# Side-chain swaps in a minibinder for a DUF2716 protein

The target is a DUF2716 domain-containing protein from Ohtaekwangia.

Target sequence: MKIWTALTESECNEVWEKLHQHFSFPRIHTDKPLHKFSIRHIWGDENYIHDLERKALDILISITAPGEKVLALDWEHTCYRVDLRHHKENPKAENIFHIPFIPDGDYYIYLTEDFENVWFGHPWEETITVIGEKLMAATFNNLPEAFKE

Starting binder sequence: MSEEEEKRKEFRRLKRKIYEIFPEIREAELAEFRRENPNPSEEEYEAFKEKLEKRMGKYMKEFKDLLKEELGL

Predicted complex (target, then binder):
């Protein structure tokens, strides 16, 4: 069973095209509920970073069904489908995390296949935007320390 | 820990260190744009931001590729 599956060029082009249509990447424009969190303050504090990484994984898992994969995007680089639940259960996979949750100079995006829930990292605004009713609820129910202003 | 795991950790650490300087560069460039263009239209300001962010993204891609090559990833 493959935990991380690289998208083909065709799949990648289709996903990015749909992302542009739904959200006007890299500017977010959508009717869906969203909340934008500043992360400008985290870079000097490993505790913020570790907490955010752990909770992001748990949050994204919590809105998926068993066996459900999510899209993990890195703008202009290889993108993947990933089973985050099995990634968390495999200790070796924790050391090979292809797409980060925190935008450290790249646009990193995690989203459900139906484009209803999006974790959007913007490296230049220094923000993470959470889009979608399920993802917002899950995020506030397990709020990362970095998101508490 | 395997050799590959060590290289990946080092890659991420170095990338973050390089990234840390870009927000300050972005703010400096935006400030300079506002000095040179004291009353820009919203379209003009947004176009400049988009161009600047695209340029910074290109530099990060180049640094990321260079770091991978240097680390043997």
């Amino acid at each position: 069973m493959k935990i991380w599956t690289a998208l083909t060029e065709s799949e990648c082009n289709e996903v990015w095209e749909k992302l542009h249509q739904h959200f006007s990447f890299p500017r977010i424009h959508t009717d869906k509920p969203l909340h934008k969190f500043s992360i400008r303050h985290i870079w000097g504090d490993e505790n913020y970073i570790h907490d955010l990484e752990r909770k992001a994984l748990d949050i994204l898992i919590s809105i998926t069904a068993p066996g459900e994969k999510v899209l993990a995007l890195d703008w202009e680089h290889t993108c993947y489908r990933v089973d985050l639940r099995h990634h968390k259960e495999n200790p070796k996979a924790e050391n090979i995390f292809h797409i980060p949750f925190i935008p450290d100079g790249d646009y990193y995006i995690y989203l459900t296949e139906d484009f209803e829930n999006v974790w959007f990292g913007h490296p230049w605004e220094e923000t993470i935007t959470v889009i979608g009713e399920k993802l917002m609820a899950a995020t506030f129910n397990n709020l990362p320390e970095a998101f508490k202003e | 820990m395997s050799e590959e795991e060590e290289k990946r950790k080092e890659f991420r650490r170095l990338k973050r260190k390089i990234y840390e300087i870009f927000p300050e560069i972005r703010e400096a460039e935006l400030a300079e744009f506002r000095r040179e263009n004291p009353n820009p239209s919203e379209e003009e300001y947004e176009a400049f931001k988009e161009k600047l962010e695209k340029r910074m993204g290109k530099y990060m891609k180049e640094f990321k590729d260079l770091l991978k090559e240097e680390l043997g990833l």

All structures here are computed models of the complex, and all binding outcomes are predictions rather than measurements.

## Step 1: Positions 5, 26 and 53

Swapping Glu5 to Asp and Arg26 to Gly in the binder's first helix, and Glu53 to Lys in its second, is computed to be strongly unfavorable. The variant has no reliable pose on the target. Glu5 makes no lasting contact in the starting design, but Arg26 and Glu53 both rest against the target's Trp124. Removing one of these side chains and reversing the other's charge may disrupt that packing. The starting design remains the reference against which swaps are judged.

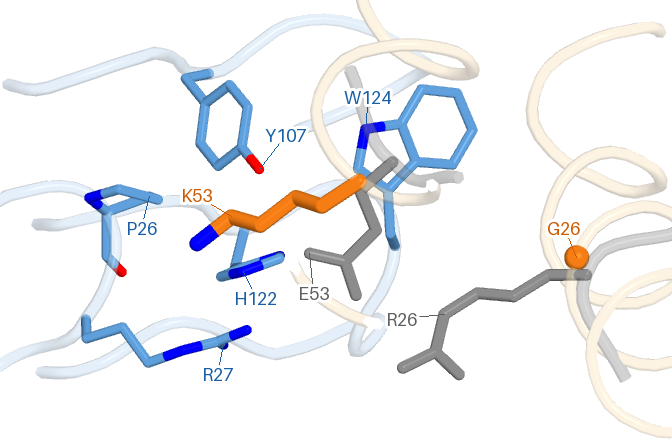
Glu53 to Lys and Arg26 to Gly, laid onto the earlier pose near target His122 and Trp124, with old side chains gray, new ones orange and target residues blue. Here and below, any dashes link polar atoms that lie close in one sampled model; only those that persist from model to model count as bonds in the text.

## Step 2: Position 53

With Glu53 to Trp alone, the modelled interface improves. Glutamate packs only against target Trp124, whereas tryptophan also reaches target Pro26, His122 and Glu125. Its broad indole ring probably suits this ring-rich patch better than a small, charged group that is costly to bury. Elsewhere, binder Arg26 gains a salt bridge to target Glu126. This variant becomes the reference.

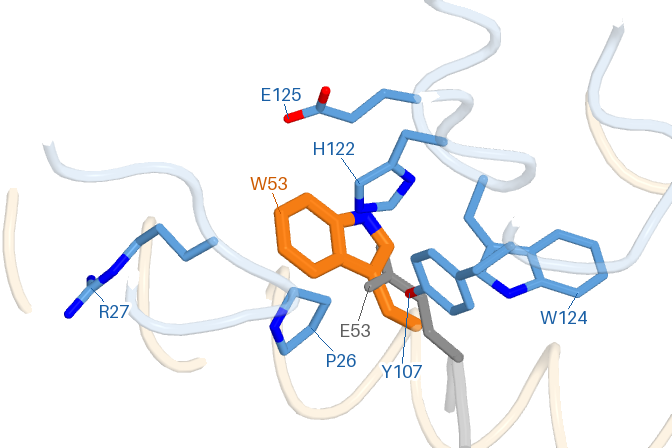
Glu53 to Trp, with target Pro26, His122, Trp124 and Glu125.

## Step 3: Positions 46, 56 and 62

Three swaps in the second helix, Glu46 to Asn, Met56 to Phe and Glu62 to Lys, are together expected to help. Asn46 packs against target Arg27, which the glutamate only grazes in the reference. Phe56 keeps methionine's contact with target Trp124, perhaps offering a firmer, aromatic surface. Position 62 has no persistent target contact either way. Binder Lys49 also gains a salt bridge to target Glu125. No single swap can be credited, and all three are carried forward.

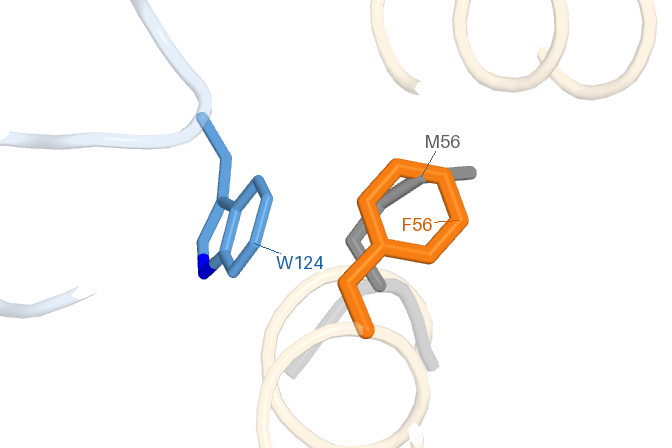
Met56 to Phe, beside target Trp124.

## Step 4: Positions 15, 19 and 23

The modelled interface deteriorates sharply with Lys15 to Ser, Tyr19 to Lys and Pro23 to Asp, all in the first helix. Lys15 pairs with target Asp104 and Asp106 and hydrogen-bonds to Tyr108, while serine scarcely reaches Asp104. Tyr19 packs among target Trp43, Asp104, Gly105, Pro123 and Trp124, and bonds to the backbone of Pro103 and Pro123. Lysine keeps only Trp124 of these partners and adds a salt bridge to target Glu126, a residue that Asp23 now faces with a like charge.

The binder shifts on the target, plausibly because it has lost two well-connected anchors. The reference stands.

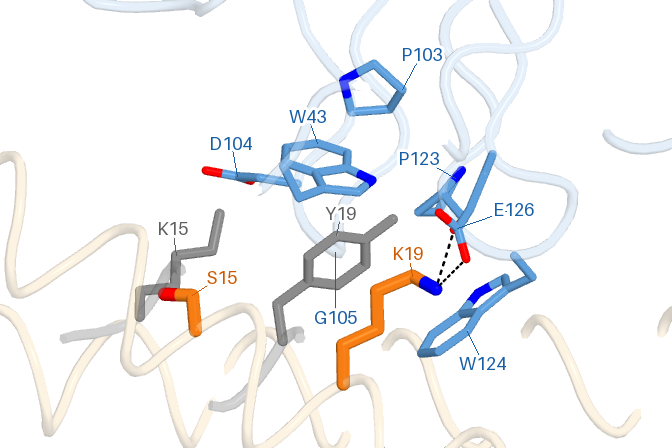
Tyr19 to Lys and Lys15 to Ser, with target Trp43, Asp104, Trp124 and Glu126.

## Step 5: Positions 19, 26 and 47

Combining Tyr19 to Lys, Arg26 to Lys and Ala47 to Ser is expected to hurt greatly. No dependable pose emerges. In the reference, Arg26 bonds to the backbone of target Trp124 and pairs with Glu126, while Ala47 in the second helix only brushes target Arg27. Lysine preserves the charge at 26 but cannot reproduce the ring and hydroxyl at 19. The tyrosine's loss, shared with step 4, is the likeliest cause. The swaps are dropped.

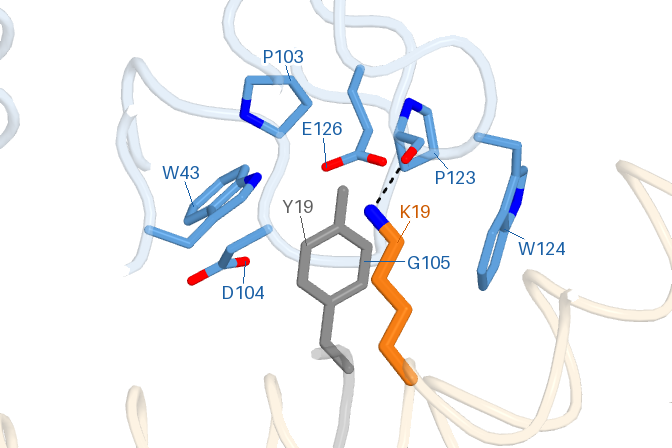
Tyr19 to Lys, with target Trp43, Pro103, Pro123 and Trp124.

## Step 6: Positions 19, 50 and 56

Tyr19 to Asp, Glu50 to Gln and Phe56 to Arg are jointly computed to be highly unfavorable. Again the binder cannot be placed with confidence. Aspartate is probably too short for the tyrosine's site, and would bring negative charge near target Asp104. In the second helix, glutamine cannot keep Glu50's salt bridge to target Arg27, and arginine puts a charge where Phe56 lies against target Trp124. Any of these could contribute, and none is kept.

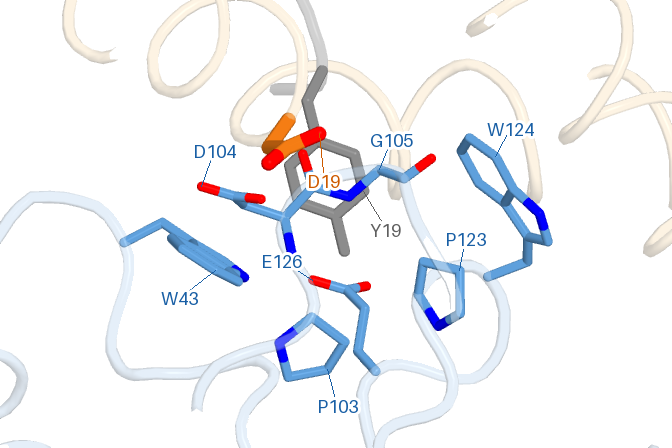
Tyr19 to Asp, laid onto the earlier pose near target Trp43, Asp104 and Trp124.

## Step 7: Positions 8, 50 and 57

The swaps Arg8 to His, Glu50 to Asp and Gly57 to Thr are computed to be favorable as a set. Early in the first helix, His8 gives up arginine's marginal contact with target Ile96. Asp50 retains the salt bridge to target Arg27 with a shorter side chain. In the second helix, Thr57 hydrogen-bonds to target Trp124, which glycine hardly touches. That bond is a plausible source of the gain, though its effect is not isolated. This variant is the new reference.

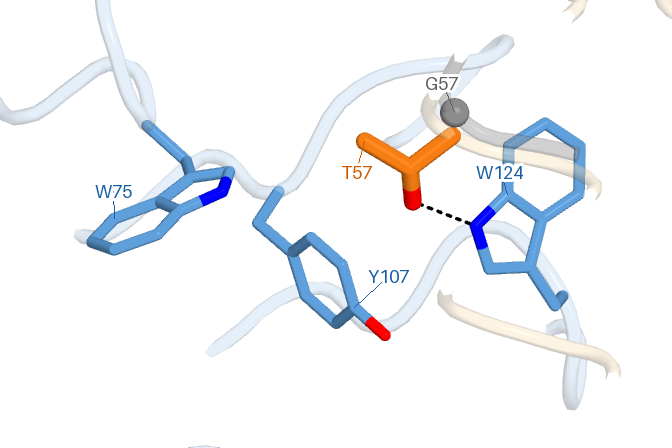
Gly57 to Thr, with target Trp75, Tyr107 and Trp124.

## Step 8: Position 64

Lys64 to His, late in the second helix, leaves the modelled interface about as good as before. Lysine hydrogen-bonds to target His77 and forms a salt bridge with Asp106, whereas histidine simply packs against His77. Meanwhile, binder Arg12 takes over from Arg16 in pairing with target Asp104. The lysine's polar contacts seem replaceable, but with no gain the reference is retained.

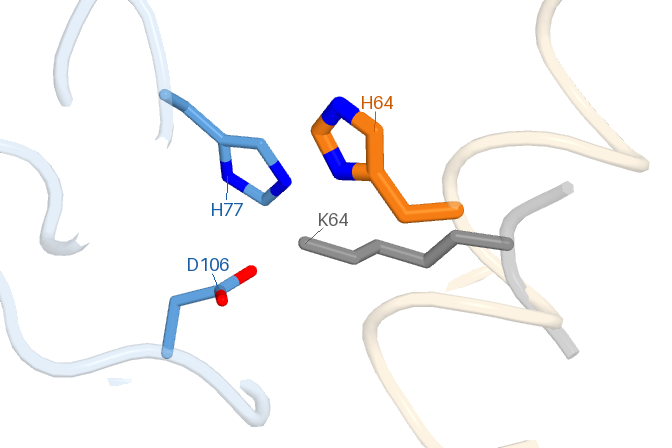
Lys64 to His, with target His77 and Asp106.

## Step 9: Positions 16, 20 and 57

Together, Arg16 to Ala, Glu20 to Arg and Thr57 to Ser are expected to make little difference. In the first helix, alanine loses Arg16's packing on target Trp43 and its salt bridge to Asp104. Arg20 still touches Trp43 and adds a salt bridge to target Glu126, which may compensate. Ser57 preserves the hydrogen bond to target Trp124, suggesting that a small hydroxyl side chain is enough there. The reference does not change.

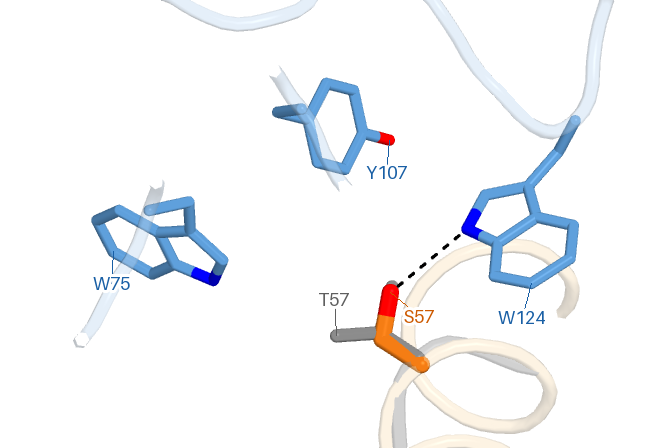
Thr57 to Ser, with target Trp75, Tyr107 and Trp124.

## Step 10: Positions 20, 49 and 50

The combination of Glu20 to Pro, Lys49 to Glu and Asp50 to Ser is computed to be roughly neutral. Proline, although often disruptive in a helix, maintains the contact with target Trp43. Reversing the charge at 49 trades a salt bridge with target Glu125 for one with target Arg27, and Ser50 holds Arg27 by a hydrogen bond in place of aspartate's salt bridge. This arginine apparently accepts an acidic partner from either position. The swaps are not adopted.

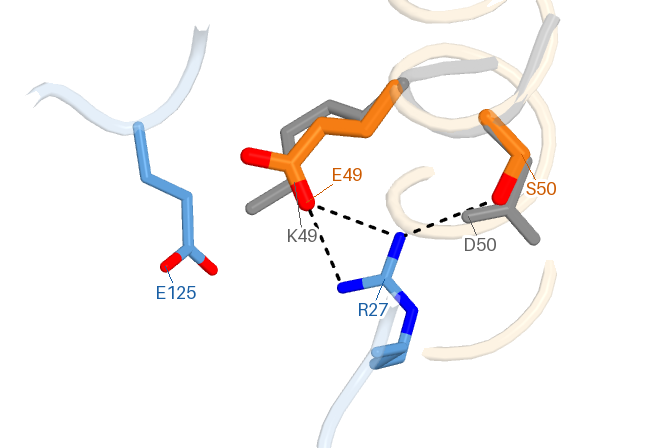
Lys49 to Glu and Asp50 to Ser, with target Arg27 and Glu125.

## Step 11: Position 53

On its own, Trp53 to Lys is expected to hurt severely. The tryptophan lies against target His122, Trp124 and Glu125, and with lysine no convincing pose is found. A narrow, charged chain presumably cannot cover the same surface, even with a glutamate nearby to pair with. The result also suggests that Lys53 contributes to the outcome of step 1. Trp53 stays.

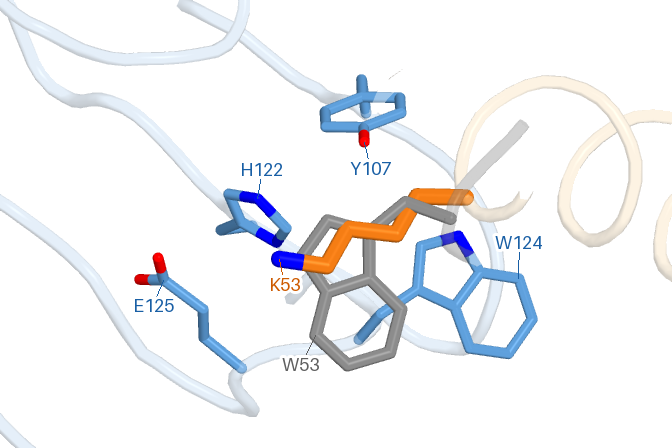
Trp53 to Lys, with target Tyr107, His122, Trp124 and Glu125.

## Step 12: Positions 20, 53 and 56

With Glu20 to Phe, Trp53 to Met and Phe56 to Trp, the modelled interface deteriorates markedly. Phe20 still packs on target Trp43, and Trp56 on target Trp124. Met53 also touches Trp124 but loses target His122 and Glu125, and binder Lys49 no longer pairs with Glu125. Alongside steps 2 and 11, this suggests that position 53 needs a broad ring as well as hydrophobicity, although the extra bulk at 20 or 56 may share the blame. The reference is kept.

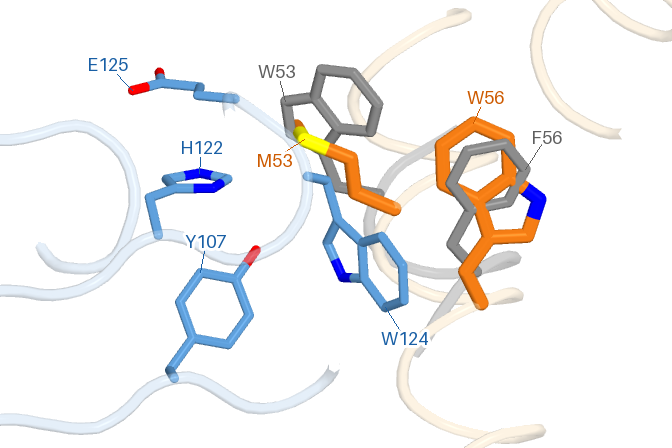
Trp53 to Met and Phe56 to Trp, with target His122, Trp124 and Glu125.

## Step 13: Positions 16, 26 and 50

Arg16 to Leu, Arg26 to Lys and Asp50 to Gly prove strongly unfavorable in the computation. The variant lacks a trustworthy pose. Leucine cannot pair with target Asp104, and glycine offers target Arg27 no side chain and may loosen the second helix. Yet steps 9 and 10 tolerate losing the charges at 16 and 50 when other pairings appear. Suspicion therefore also falls on Lys26, which may not match arginine's hold on target Glu126 and the Trp124 backbone. The causes cannot be separated, and the swaps are discarded.

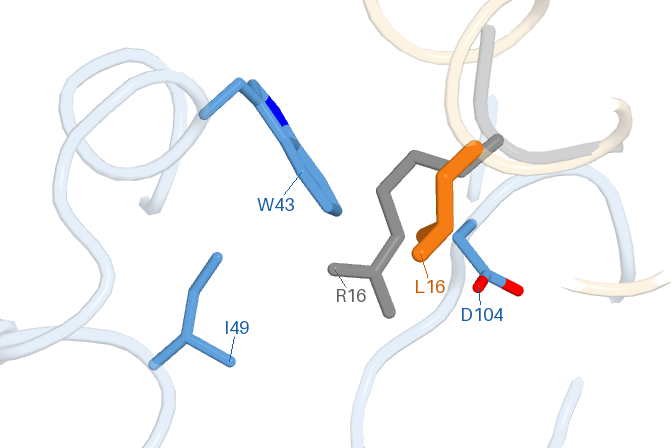
Arg16 to Leu, laid onto the earlier pose near target Trp43, Ile49 and Asp104.

## Step 14: Position 22

Phe22 to Tyr, in the first helix, is computed to be very unfavorable. Both rings pack against target Trp124. Binder Lys15 and Tyr19 lose their bonds to the backbone of target Asp104 and Pro103, respectively, but that also happens without penalty in step 10, so the contacts do not explain the result. The added hydroxyl may be hard to accommodate in a nonpolar spot. Phenylalanine is retained.

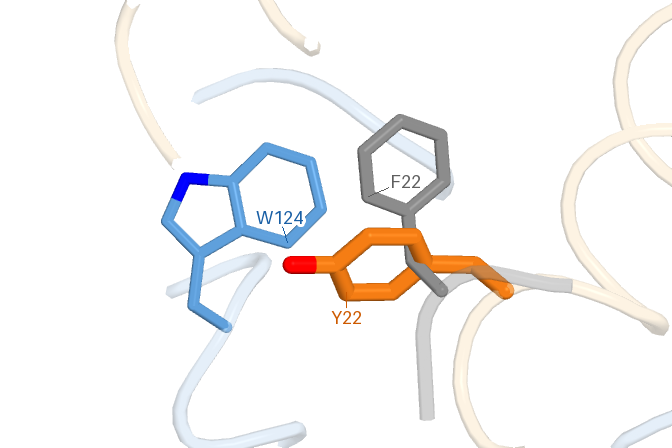
Phe22 to Tyr, beside target Trp124.

## Step 15: Position 60

Swapping Met60 to Phe in the second helix is expected neither to help nor to hurt appreciably. The ring packs against target Gly105 and Trp124, just as methionine does, while some salt bridges elsewhere are lost or rearranged. This site seems to accept either a flexible or an aromatic hydrophobic side chain. The reference keeps Met60.

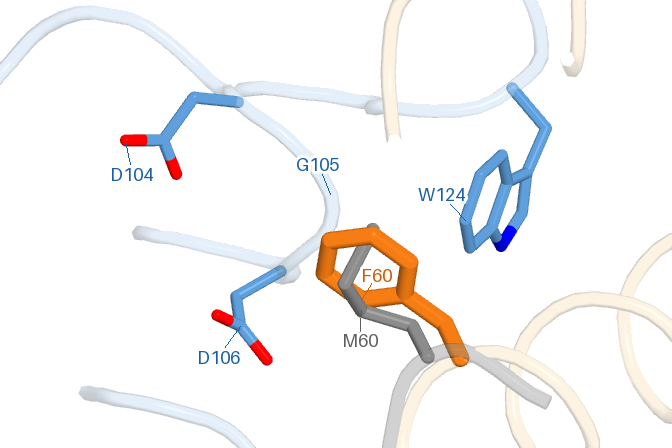
Met60 to Phe, with target Gly105 and Trp124.

## Step 16: Position 64

After Lys64 to Gly, the modelled interface is essentially no better or worse. Glycine gives up both the hydrogen bond to target His77 and the salt bridge to Asp106, and binder Arg12 again pairs with target Asp104. As with histidine in step 8, the lysine's contacts appear dispensable, perhaps because exposed polar groups are served nearly as well by water. The reference is unchanged.

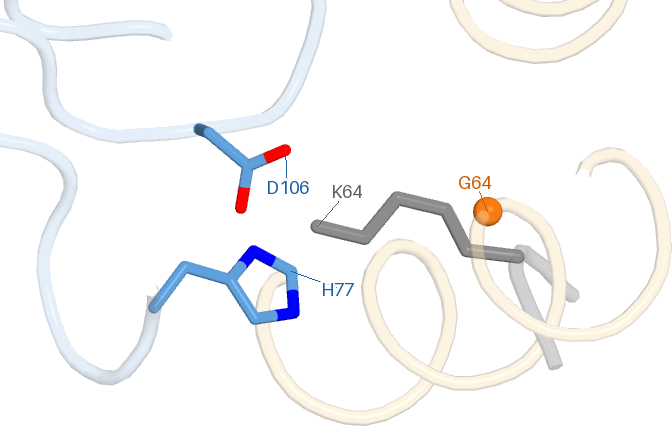
Lys64 to Gly, with target His77 and Asp106.

## What the target wants

The best design is the reference from step 7, carrying Arg8 to His, Glu46 to Asn, Glu50 to Asp, Glu53 to Trp, Met56 to Phe, Gly57 to Thr and Glu62 to Lys. It is predicted to be far better than the start, with a confidently modelled interface.

Final binder sequence: MSEEEEKHKEFRRLKRKIYEIFPEIREAELAEFRRENPNPSEEEYNAFKDKLWKRFTKYMKKFKDLLKEELGL

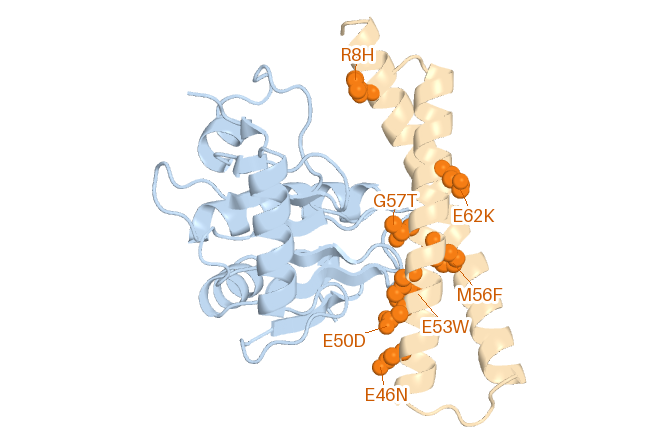
The final complex, with the target pale blue, the binder pale orange and side chains that differ from the start as orange spheres.

The predictions favor a binder whose two helices surround target Trp124. The clearest preferences are tryptophan at binder position 53, which also covers target His122 and Glu125, and phenylalanine at 22. Tyrosine at 19 appears central too, combining packing with backbone hydrogen bonds, although it is only ever replaced alongside other residues. Phe56, methionine or phenylalanine at 60, and threonine or serine at 57 complete the cluster.

Around it, the models favor keeping binder Lys15 against target Asp104 and Asp106, binder Arg26 against target Glu126, and an acid at 49 or 50 for target Arg27, though these rest on combined swaps. Binder positions 20 and 64 look more permissive. The changes to avoid, by these predictions, are a charged side chain at 19, lysine or other narrower replacements for Trp53, and an added hydroxyl at 22.